Designing a nanobody against SecB

A leucine in a strand of SecB, a protein-export chaperone from Xanthomonas axonopodis pv. citri, meets the starting nanobody in two ways: its backbone pairs with the CDR3 loop, and its side chain offers a nonpolar surface.

Target sequence: MSDEILNGAAAPADAAAGPAFTIEKIYVKDVSFESPNAPAVFNDANQPELQLNLNQKVQRLNDNAFEVVLAVTLTCTAGGKTAYVAEVQQAGVFGLVGLDPQAIDVLLGTQCPNILFPYVRTLVSDLIQAGGFPPFYLQPINFEALYAETLRQRQNEGTSLADSEPAGNA

Starting nanobody: ELQLVESGGGLVQAGGSLTVSCAASGDVKRIIFMGWSRQAPGKERELVAEIYKDGGINYADTVKGRFTISRDNAKNTLYLQMNSLKPEDTAMYYCAALARKDDHFNFHWGQGTQVTVSG

Co-folded model of the target and the binder:
């Protein structure tokens, strides 16, 4: 397993009475599964097509704690009809103490979803199997790459505002 | 809507070569990266290779040195050149794409193309 990003993301500050990163609780916030075309869908000979929607929500709880929710919806279609939809909102409360805002943002955007994802992967697979479909496991997701894209989008939005403001658009 | 259509699978003898391709259409401007995954009978789907918008490439250890991923941006087509094929490479090969809209990431997989390597 390549863990170059884990080393960067998993380097919590060591204990010079200072920074800490802790996992305080991991829990499911919401889960659903539906198969609207069962039982006929079990005889469908068309190859399945998969789509995963993923987003992340972060809520500061207090000075030192954040809730991170990793929300996924996996949709399987065959022949243009829905075979199933599995939805999972996996959450964790993370303690981030003594870190500057940039380090907090990185951890929330990379390490936290990396910690939550295996729970999502297992639950999604369990739901699919409970629905009577062959097991499917989500592949690892490169949250560092997703975070980098998020930063790029933020900078473009900020850059546009900055460019339009000062010079009187000079 | 983003659509992915794989082609080029087939039967090949061990030691042989095969190229599979994936045509992307629809909302292709939102694609951040593309890649290939595969699933052999009785096994989990695994990443084979991926290519990022900035040109970065990643390969699974099991195919490194034998497979080459490439992309033709003008045609929105992804390729996987597979050389020195082994029976263990027998699998359904799925094209994958990651797109972003607003604060959501959408991963799409096609229906797959079968590659069978006979020993």
């Amino acid at each position: 397993m390549s863990d170059e990003i884990l080393n960067g993301a998993a380097a919590p500050a060591d204990a010079a009475a200072g920074p800490a990163f802790t996992i305080e609780k991991i829990y499911v916030k919401d889960v659903s599964f539906e198969s609207p075309n069962a039982p006929a869908v079990f005889n469908d000979a068309n190859q399945p097509e998969l789509q995963l929607n993923l987003n992340q929500k972060v809520q500061r709880l207090n000075d030192n704690a954040f809730e991170v929710v990793l929300a996924v919806t996996l949709t399987c279609t065959a022949g243009g009809k829905t075979a199933y939809v599995a939805e999972v909102q996996q959450a964790g409360v993370f303690g981030l103490v003594g870190l500057d805002p940039q380090a907090i943002d990185v951890l929330l955007g990379t390490q936290c979803p990396n910690i939550l994802f295996p729970y999502v992967r297992t639950l999604v697979s369990d739901l699919i199997q409970a629905g009577g479909f062959p097991p499917f496991y989500l592949q690892p997701i490169n949250f560092e790459a997703l975070y980098a894209e998020t930063l790029r989008q933020r900078q473009n939005e900020g850059t546009s505002l900055a460019d339009s403001e000062p010079a009187g658009n000079a | 809507e983003l659509q992915l259509v794989e082609s080029g699978g087939g039967l090949v003898q061990a030691g042989g070569s095969l190229t599979v391709s994936c045509a992307a259409s629809g909302d292709v401007k939102r694609i951040i990266f593309m890649g290939w995954s595969r699933q052999a009978p009785g096994k989990e789907r695994e990443l084979v290779a991926e290519i990022y918008k900035d040109g970065g490439i990643n390969y699974a250890d099991t195919v490194k040195g034998r497979f080459t991923i490439s992309r033709d941006n003008a045609k929105n087509t992804l390729y996987l050149q597979m050389n020195s094929l082994k029976p263990e490479d027998t699998a359904m090969y799925y094209c994958a794409a990651l797109a972003r809209k607003d604060d959501h990431f959408n991963f799409h997989w096609g229906q797959g193309t079968q590659v069978t390597v006979s020993g």

Every structure and every effect on binding here is computed, not measured. Numbering runs sequentially along each chain and follows no antibody scheme. Each trial mutates the incumbent, the best nanobody so far.

1. Q: Binder Asp103, in CDR3, only grazes target Leu54 and Asn55. How does mutating Asp103 to Asn affect the favourability of binding? A: It is predicted to be about the same, so the starting design stays. Asn103 is just as peripheral, which may be why removing the charge matters little.

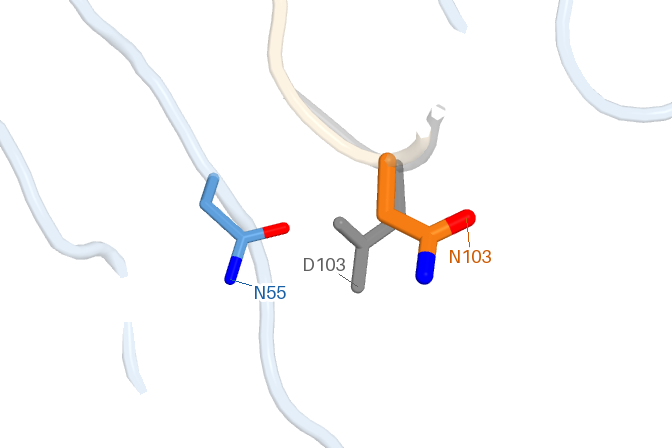
Asp103 to Asn beside target Asn55, with the old side chain gray, the new one orange and the target blue. Dashes in these pictures mark polar contacts in a single prediction; some don't hold up in repeat predictions, and the text doesn't count them.

2. Q: Binder Phe107 pairs its backbone with target Leu52 and rests against Leu52 and Ile141. Does binding survive Phe107 to Met intact? A: Yes, and predicted binding improves, making this the incumbent. Met107 keeps the pairing and lies against target Leu52 and Gln139, while binder Trp109 gains contact with target Phe136. A flexible nonpolar chain may fit here more easily than a ring.

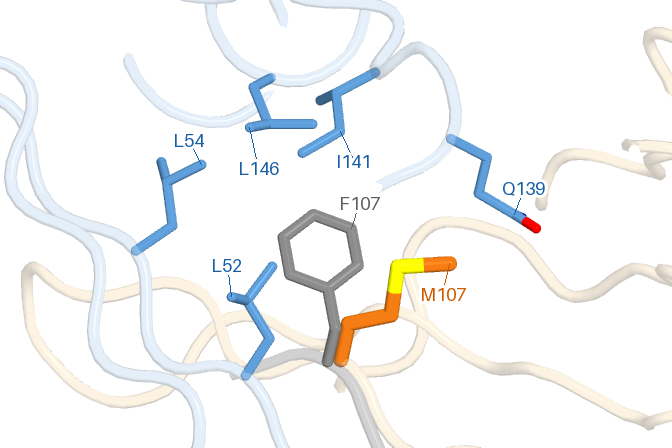
Phe107 to Met, with target Leu52, Gln139 and Ile141.

3. Q: Binder Phe33 has no lasting contact, Lys53 forms a salt bridge with target Glu149, and Leu98 touches target Leu146. Do Phe33 to Tyr, Lys53 to Arg and Leu98 to Trp improve binding? A: Yes, in the prediction, and all three are carried forward. Tyr33 hydrogen-bonds to the backbone of target Asn142 and touches Ala145. Binder Arg53 keeps the bridge and leans on target Arg152 despite their like charges. Trp98 spans target Leu52, Leu54, Ile141 and Leu146. Fuller burial of this hydrophobic patch plausibly helps, but no single mutation can take the credit.

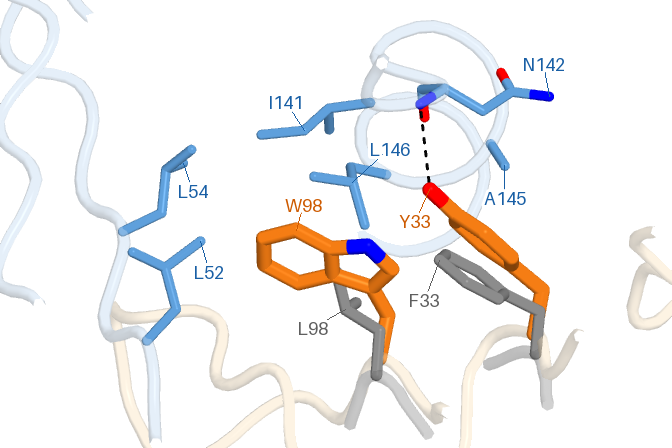
Leu98 to Trp and Phe33 to Tyr, with target Leu52, Leu54, Ile141, Asn142 and Leu146.

4. Q: Binder Arg53 bridges to target Glu149 and lies against target Arg152. Is Arg53 to Phe bad news for binding? A: Probably so, by the prediction, and Arg53 stays. The ring still touches Arg152 but cannot pair with Glu149. The missing salt bridge is a likely cost, though contacts elsewhere are lost too.

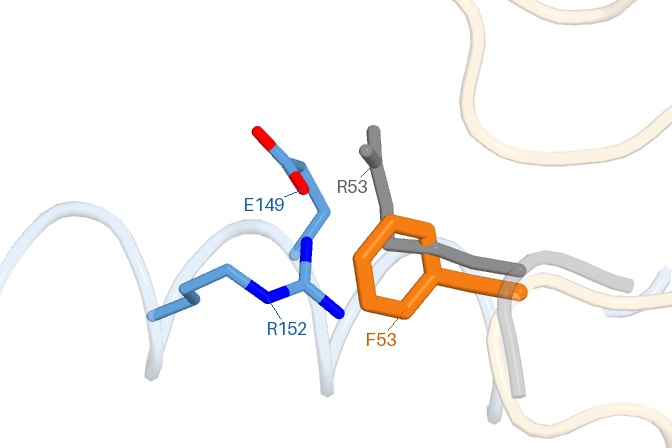
Arg53 to Phe, with target Glu149 and Arg152.

5. Q: Binder Arg100 touches target Glu149 and hydrogen-bonds to Thr150 and Gln153, while binder Asn106 skims target residues 51 to 53. Which binds more strongly, the incumbent or a variant with Arg100 to Leu and Asn106 to Gln? A: Neither; their predicted binding looks equivalent, and the incumbent stays. Leu100 keeps only the Glu149 contact, and Gln106 hydrogen-bonds to target Asn53. Either the arginine's bonds add little or the changes offset each other.

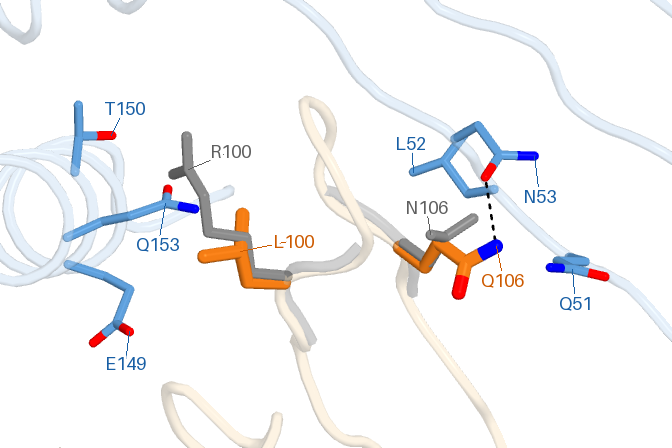
Arg100 to Leu and Asn106 to Gln, with target Asn53, Glu149, Thr150 and Gln153.

6. Q: Binder Tyr33 bonds to the backbone of target Asn142 and rests on Asn142 and Ala145. How does Tyr33 to Met affect the favourability of binding? A: It is predicted to go down, so Tyr33 stays. Met33 touches only Ala145, and binder Tyr52 also stops resting on Asn142. Methionine has neither the hydroxyl nor the flat ring, which probably explains the loss.

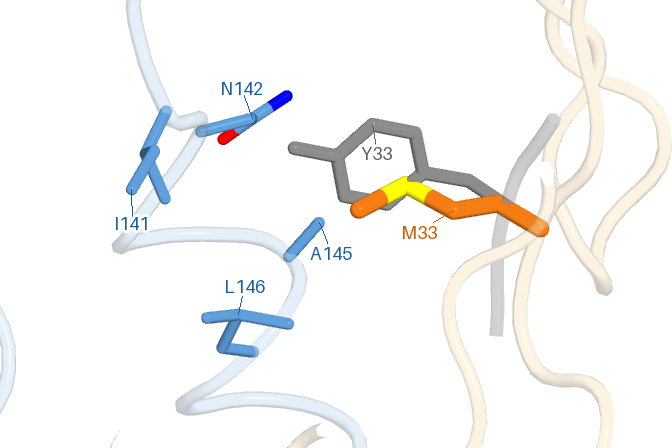
Tyr33 to Met, with target Asn142 and Ala145.

7. Q: Binder His104 lies against target Asn53 and Asn55. Binder Phe105 pairs with the backbone of target Leu54 and touches Leu54 and Leu146. Does binding survive His104 to Thr and Phe105 to Tyr intact? A: No, predicted binding weakens, and both are dropped. Thr104 hardly reaches the strand. Tyr105 keeps the old contacts and adds hydrogen bonds to target Thr150 and the Leu146 backbone. Lost contact at 104 or the cost of burying a hydroxyl could outweigh those bonds.

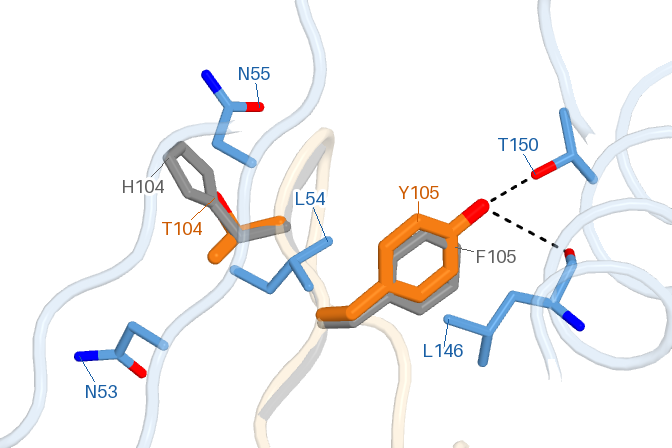
Phe105 to Tyr and His104 to Thr, with target Asn53, Leu54, Asn55, Leu146 and Thr150.

8. Q: Binder Asn106 only brushes target Gln51, Leu52 and Asn53. Does Asn106 to Gln alone improve binding? A: No, it is predicted to be roughly neutral and is not kept. The longer side chain touches Gln51 and hydrogen-bonds to Asn53. Such a bond may gain little because it replaces bonds to water.

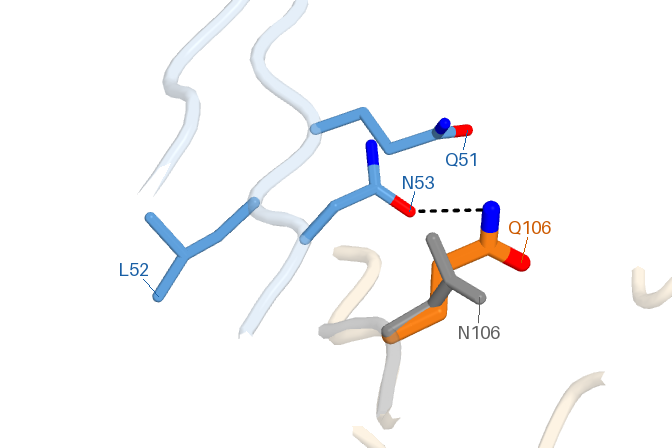
Asn106 to Gln, with target Gln51, Leu52 and Asn53.

9. Q: Binder His104 rests on target Asn53 and Asn55. Is His104 to Thr, by itself, bad news for binding? A: Probably, according to the prediction, so His104 stays. Thr104 keeps only the Asn55 contact. The short, branched side chain seems to serve Asn53 poorly here, which could account for part of the loss in trial 7.

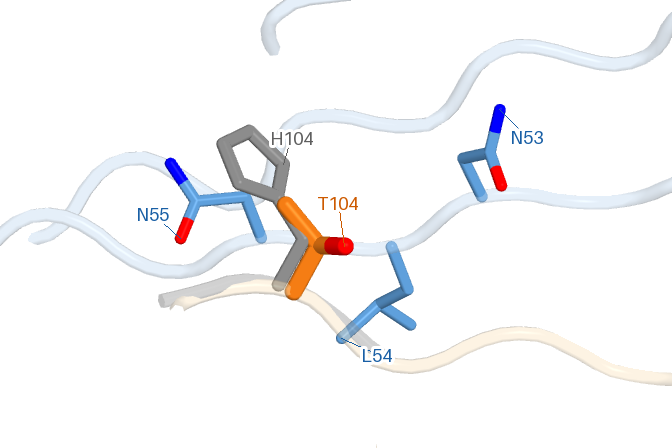
His104 to Thr, with target Asn53, Leu54 and Asn55.

10. Q: Binder His104 touches target Asn53 and Asn55, and binder His108 touches and hydrogen-bonds to target Gln51. Which binds more strongly, the incumbent or a variant with His104 to Ser and His108 to Met? A: Neither; they are computed to be about equal, and the incumbent stays. Ser104 hydrogen-bonds to Asn53 and touches Asn55, while Met108 makes only glancing contact. A small residue may suffice at 104 if it bonds to the strand, and His108 looks dispensable.

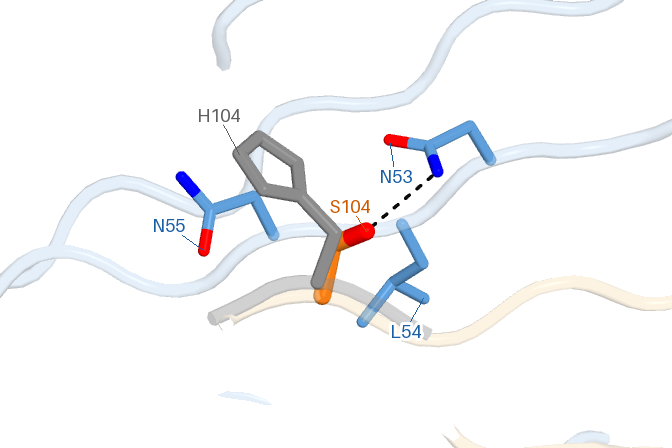
His104 to Ser, with target Asn53, Leu54 and Asn55.

11. Q: Binder Glu50 grazes target Pro140, Met107 pairs with and rests on target Leu52, and His108 bonds to target Gln51. How do Glu50 to Tyr, Met107 to Gln and His108 to Gln affect the favourability of binding? A: It goes down in the prediction, and none is kept. Tyr50 finds no stable partner, and Gln108 touches Gln51 without bonding. Gln107 keeps the backbone pairing but no longer rests on Leu52. A polar amide beside that leucine is a plausible cause, though it is not tested alone.

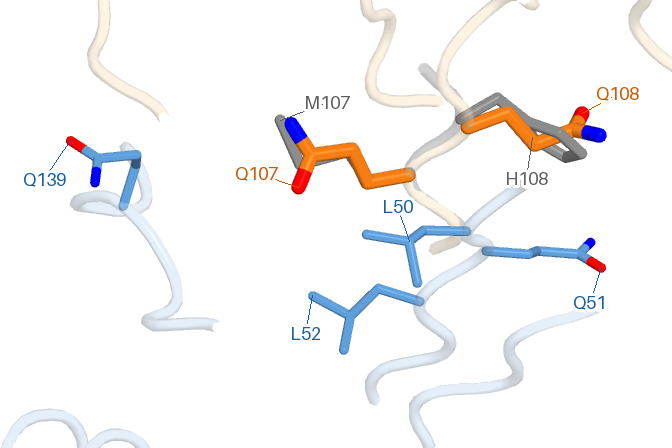
Met107 to Gln and His108 to Gln, with target Leu50, Gln51, Leu52 and Gln139.

12. Q: Binder Arg100 bonds to target Thr150 and Gln153, and binder His104 touches target Asn53 and Asn55. Does binding survive Arg100 to Leu and His104 to Thr intact? A: No, modelled binding weakens, and the incumbent stays. Leu100 touches target Glu149 and Gln153 without hydrogen bonds, and Thr104 touches only Asn53. Trials 5 and 9 make threonine the likelier cause.

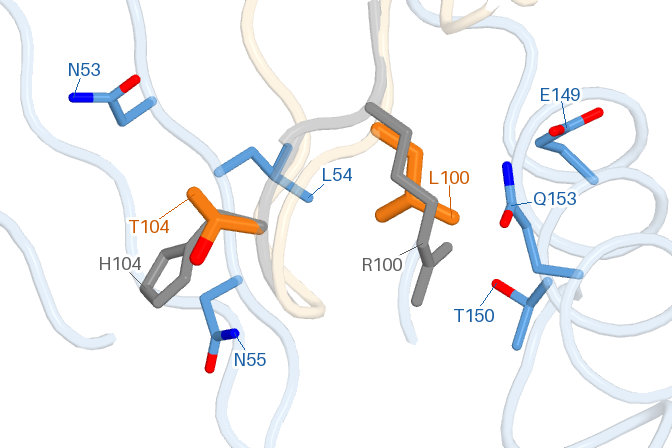
Arg100 to Leu and His104 to Thr, with target Asn53, Asn55, Glu149 and Gln153.

13. Q: Binder Lys101 has no lasting contact, while Met107 pairs with and rests on target Leu52. Do Lys101 to Tyr and Met107 to Leu improve binding? A: Yes, slightly, in the prediction, and this becomes the incumbent. Tyr101 also lacks a stable partner, and Leu107 keeps methionine's contacts. Binder His104 and Asn106 gain hydrogen bonds to target Asn53, while His108 loses its hold on target Gln51. These exchanges do not clearly explain the small gain.

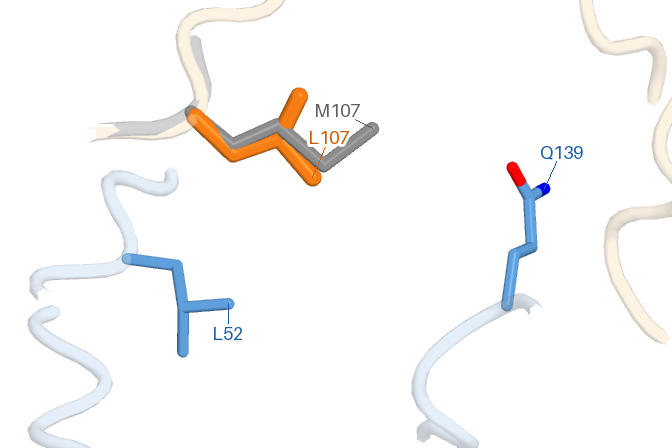
Met107 to Leu, with target Leu52 and Gln139.

14. Q: Binder Tyr52 hydrogen-bonds to target Asn142, Arg53 bridges to target Glu149, and His104 bonds to target Asn53. Are Tyr52 to His, Arg53 to Glu and His104 to Tyr bad news for binding? A: Yes, predicted binding is worse, and all are dropped. His52 scarcely reaches Asn142, Glu53 loses contact, and Tyr104 touches Asn53 without bonding. Binder Tyr33 also lets go of Asn142. The looser grip there and a negative charge near Glu149 may both contribute.

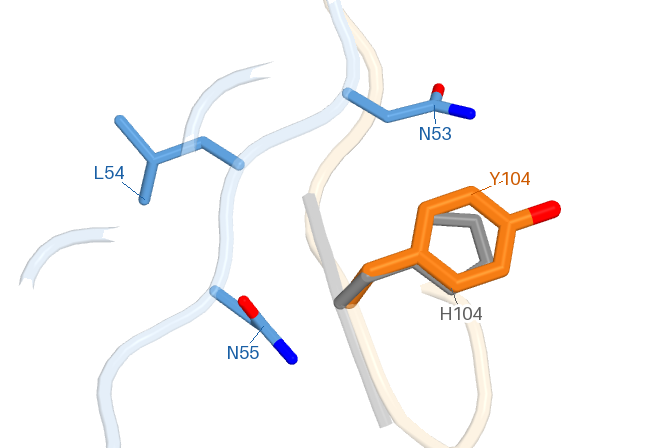
His104 to Tyr, with target Asn53, Leu54 and Asn55.

15. Q: Binder Ile32 lies against target Leu146 and Glu149, while binder Arg100 touches target Glu149 and bonds to Thr150. Which binds more strongly, the incumbent or a variant with Ile32 to Val and Arg100 to Leu? A: Neither is predicted to lead, so the incumbent stays. Val32 keeps both contacts, and Leu100 rests on target Glu149 and Gln153. As in trial 5, nonpolar contact at 100 appears sufficient.

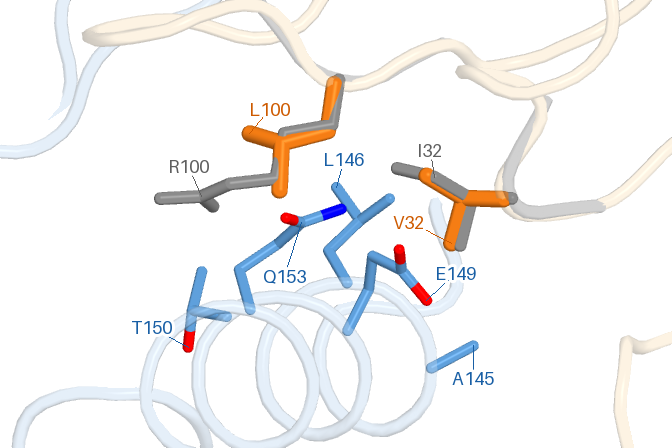
Ile32 to Val and Arg100 to Leu, with target Leu146, Glu149, Thr150 and Gln153.

16. Q: Binder Tyr33 still bonds to the backbone of target Asn142 and covers Asn142 and Ala145. How does Tyr33 to Leu affect the favourability of binding? A: It is predicted to go down, and Tyr33 stays. Leu33 merely brushes Ala145, and binder Ile32, Tyr52 and Trp98 lose some contact too. As with methionine, nonpolar bulk seems unable to replace the ring and its hydroxyl.

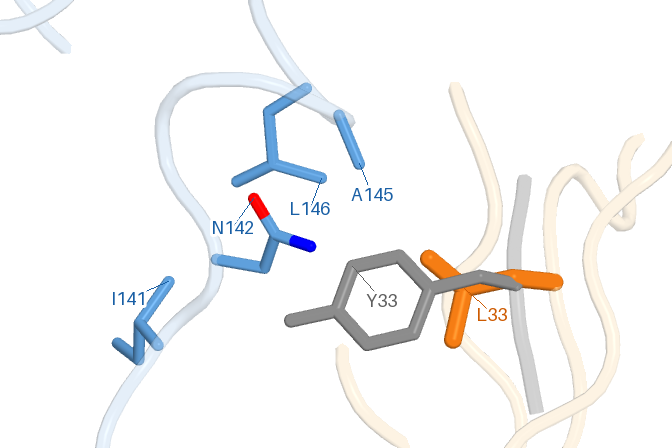
Tyr33 to Leu, with target Asn142 and Ala145.

The best design overall comes from trial 13. It carries Phe33 to Tyr, Lys53 to Arg, Leu98 to Trp, Lys101 to Tyr and Phe107 to Leu. Its predicted binding is far better than the starting design's, and its interface is modelled with confidence.

Final nanobody: ELQLVESGGGLVQAGGSLTVSCAASGDVKRIIYMGWSRQAPGKERELVAEIYRDGGINYADTVKGRFTISRDNAKNTLYLQMNSLKPEDTAMYYCAAWARYDDHFNLHWGQGTQVTVSG

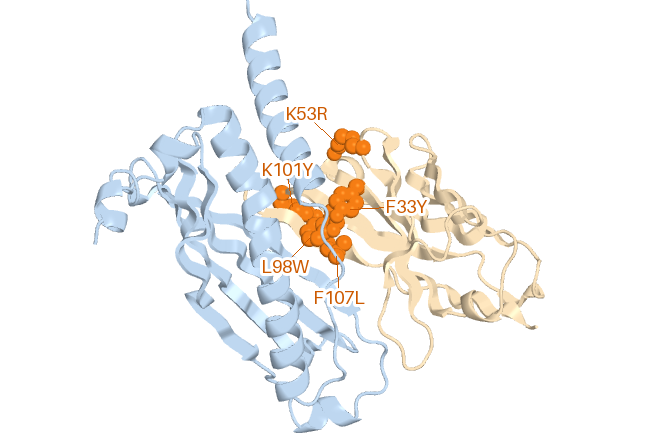
The final complex, with the target pale blue, the binder pale orange and side chains that differ from the start as orange spheres.

The predictions favour a binder whose CDR3 backbone, at 105 and 107, pairs with target Leu54 and Leu52. Around that pairing they favour hydrophobic side chains: Phe105, Leu or Met at 107, Trp109, and Trp98 reaching across to target Ile141 and Leu146, although Trp98 is never tested alone. At the polar rim they favour binder Tyr33 and Tyr52 bonding to target Asn142, a positive residue at 53 facing target Glu149, and His, or perhaps Ser, at 104 beside target Asn53.

Binder positions 32, 100, 103, 106 and 108 tolerate some change, and extra hydrogen bonds do not reliably improve predicted binding. The predictions disfavour Met or Leu at 33, and probably Thr at 104 and loss of the positive charge at 53. On the weaker evidence of combined mutations, they also argue against Tyr at 105 and a polar side chain at 107.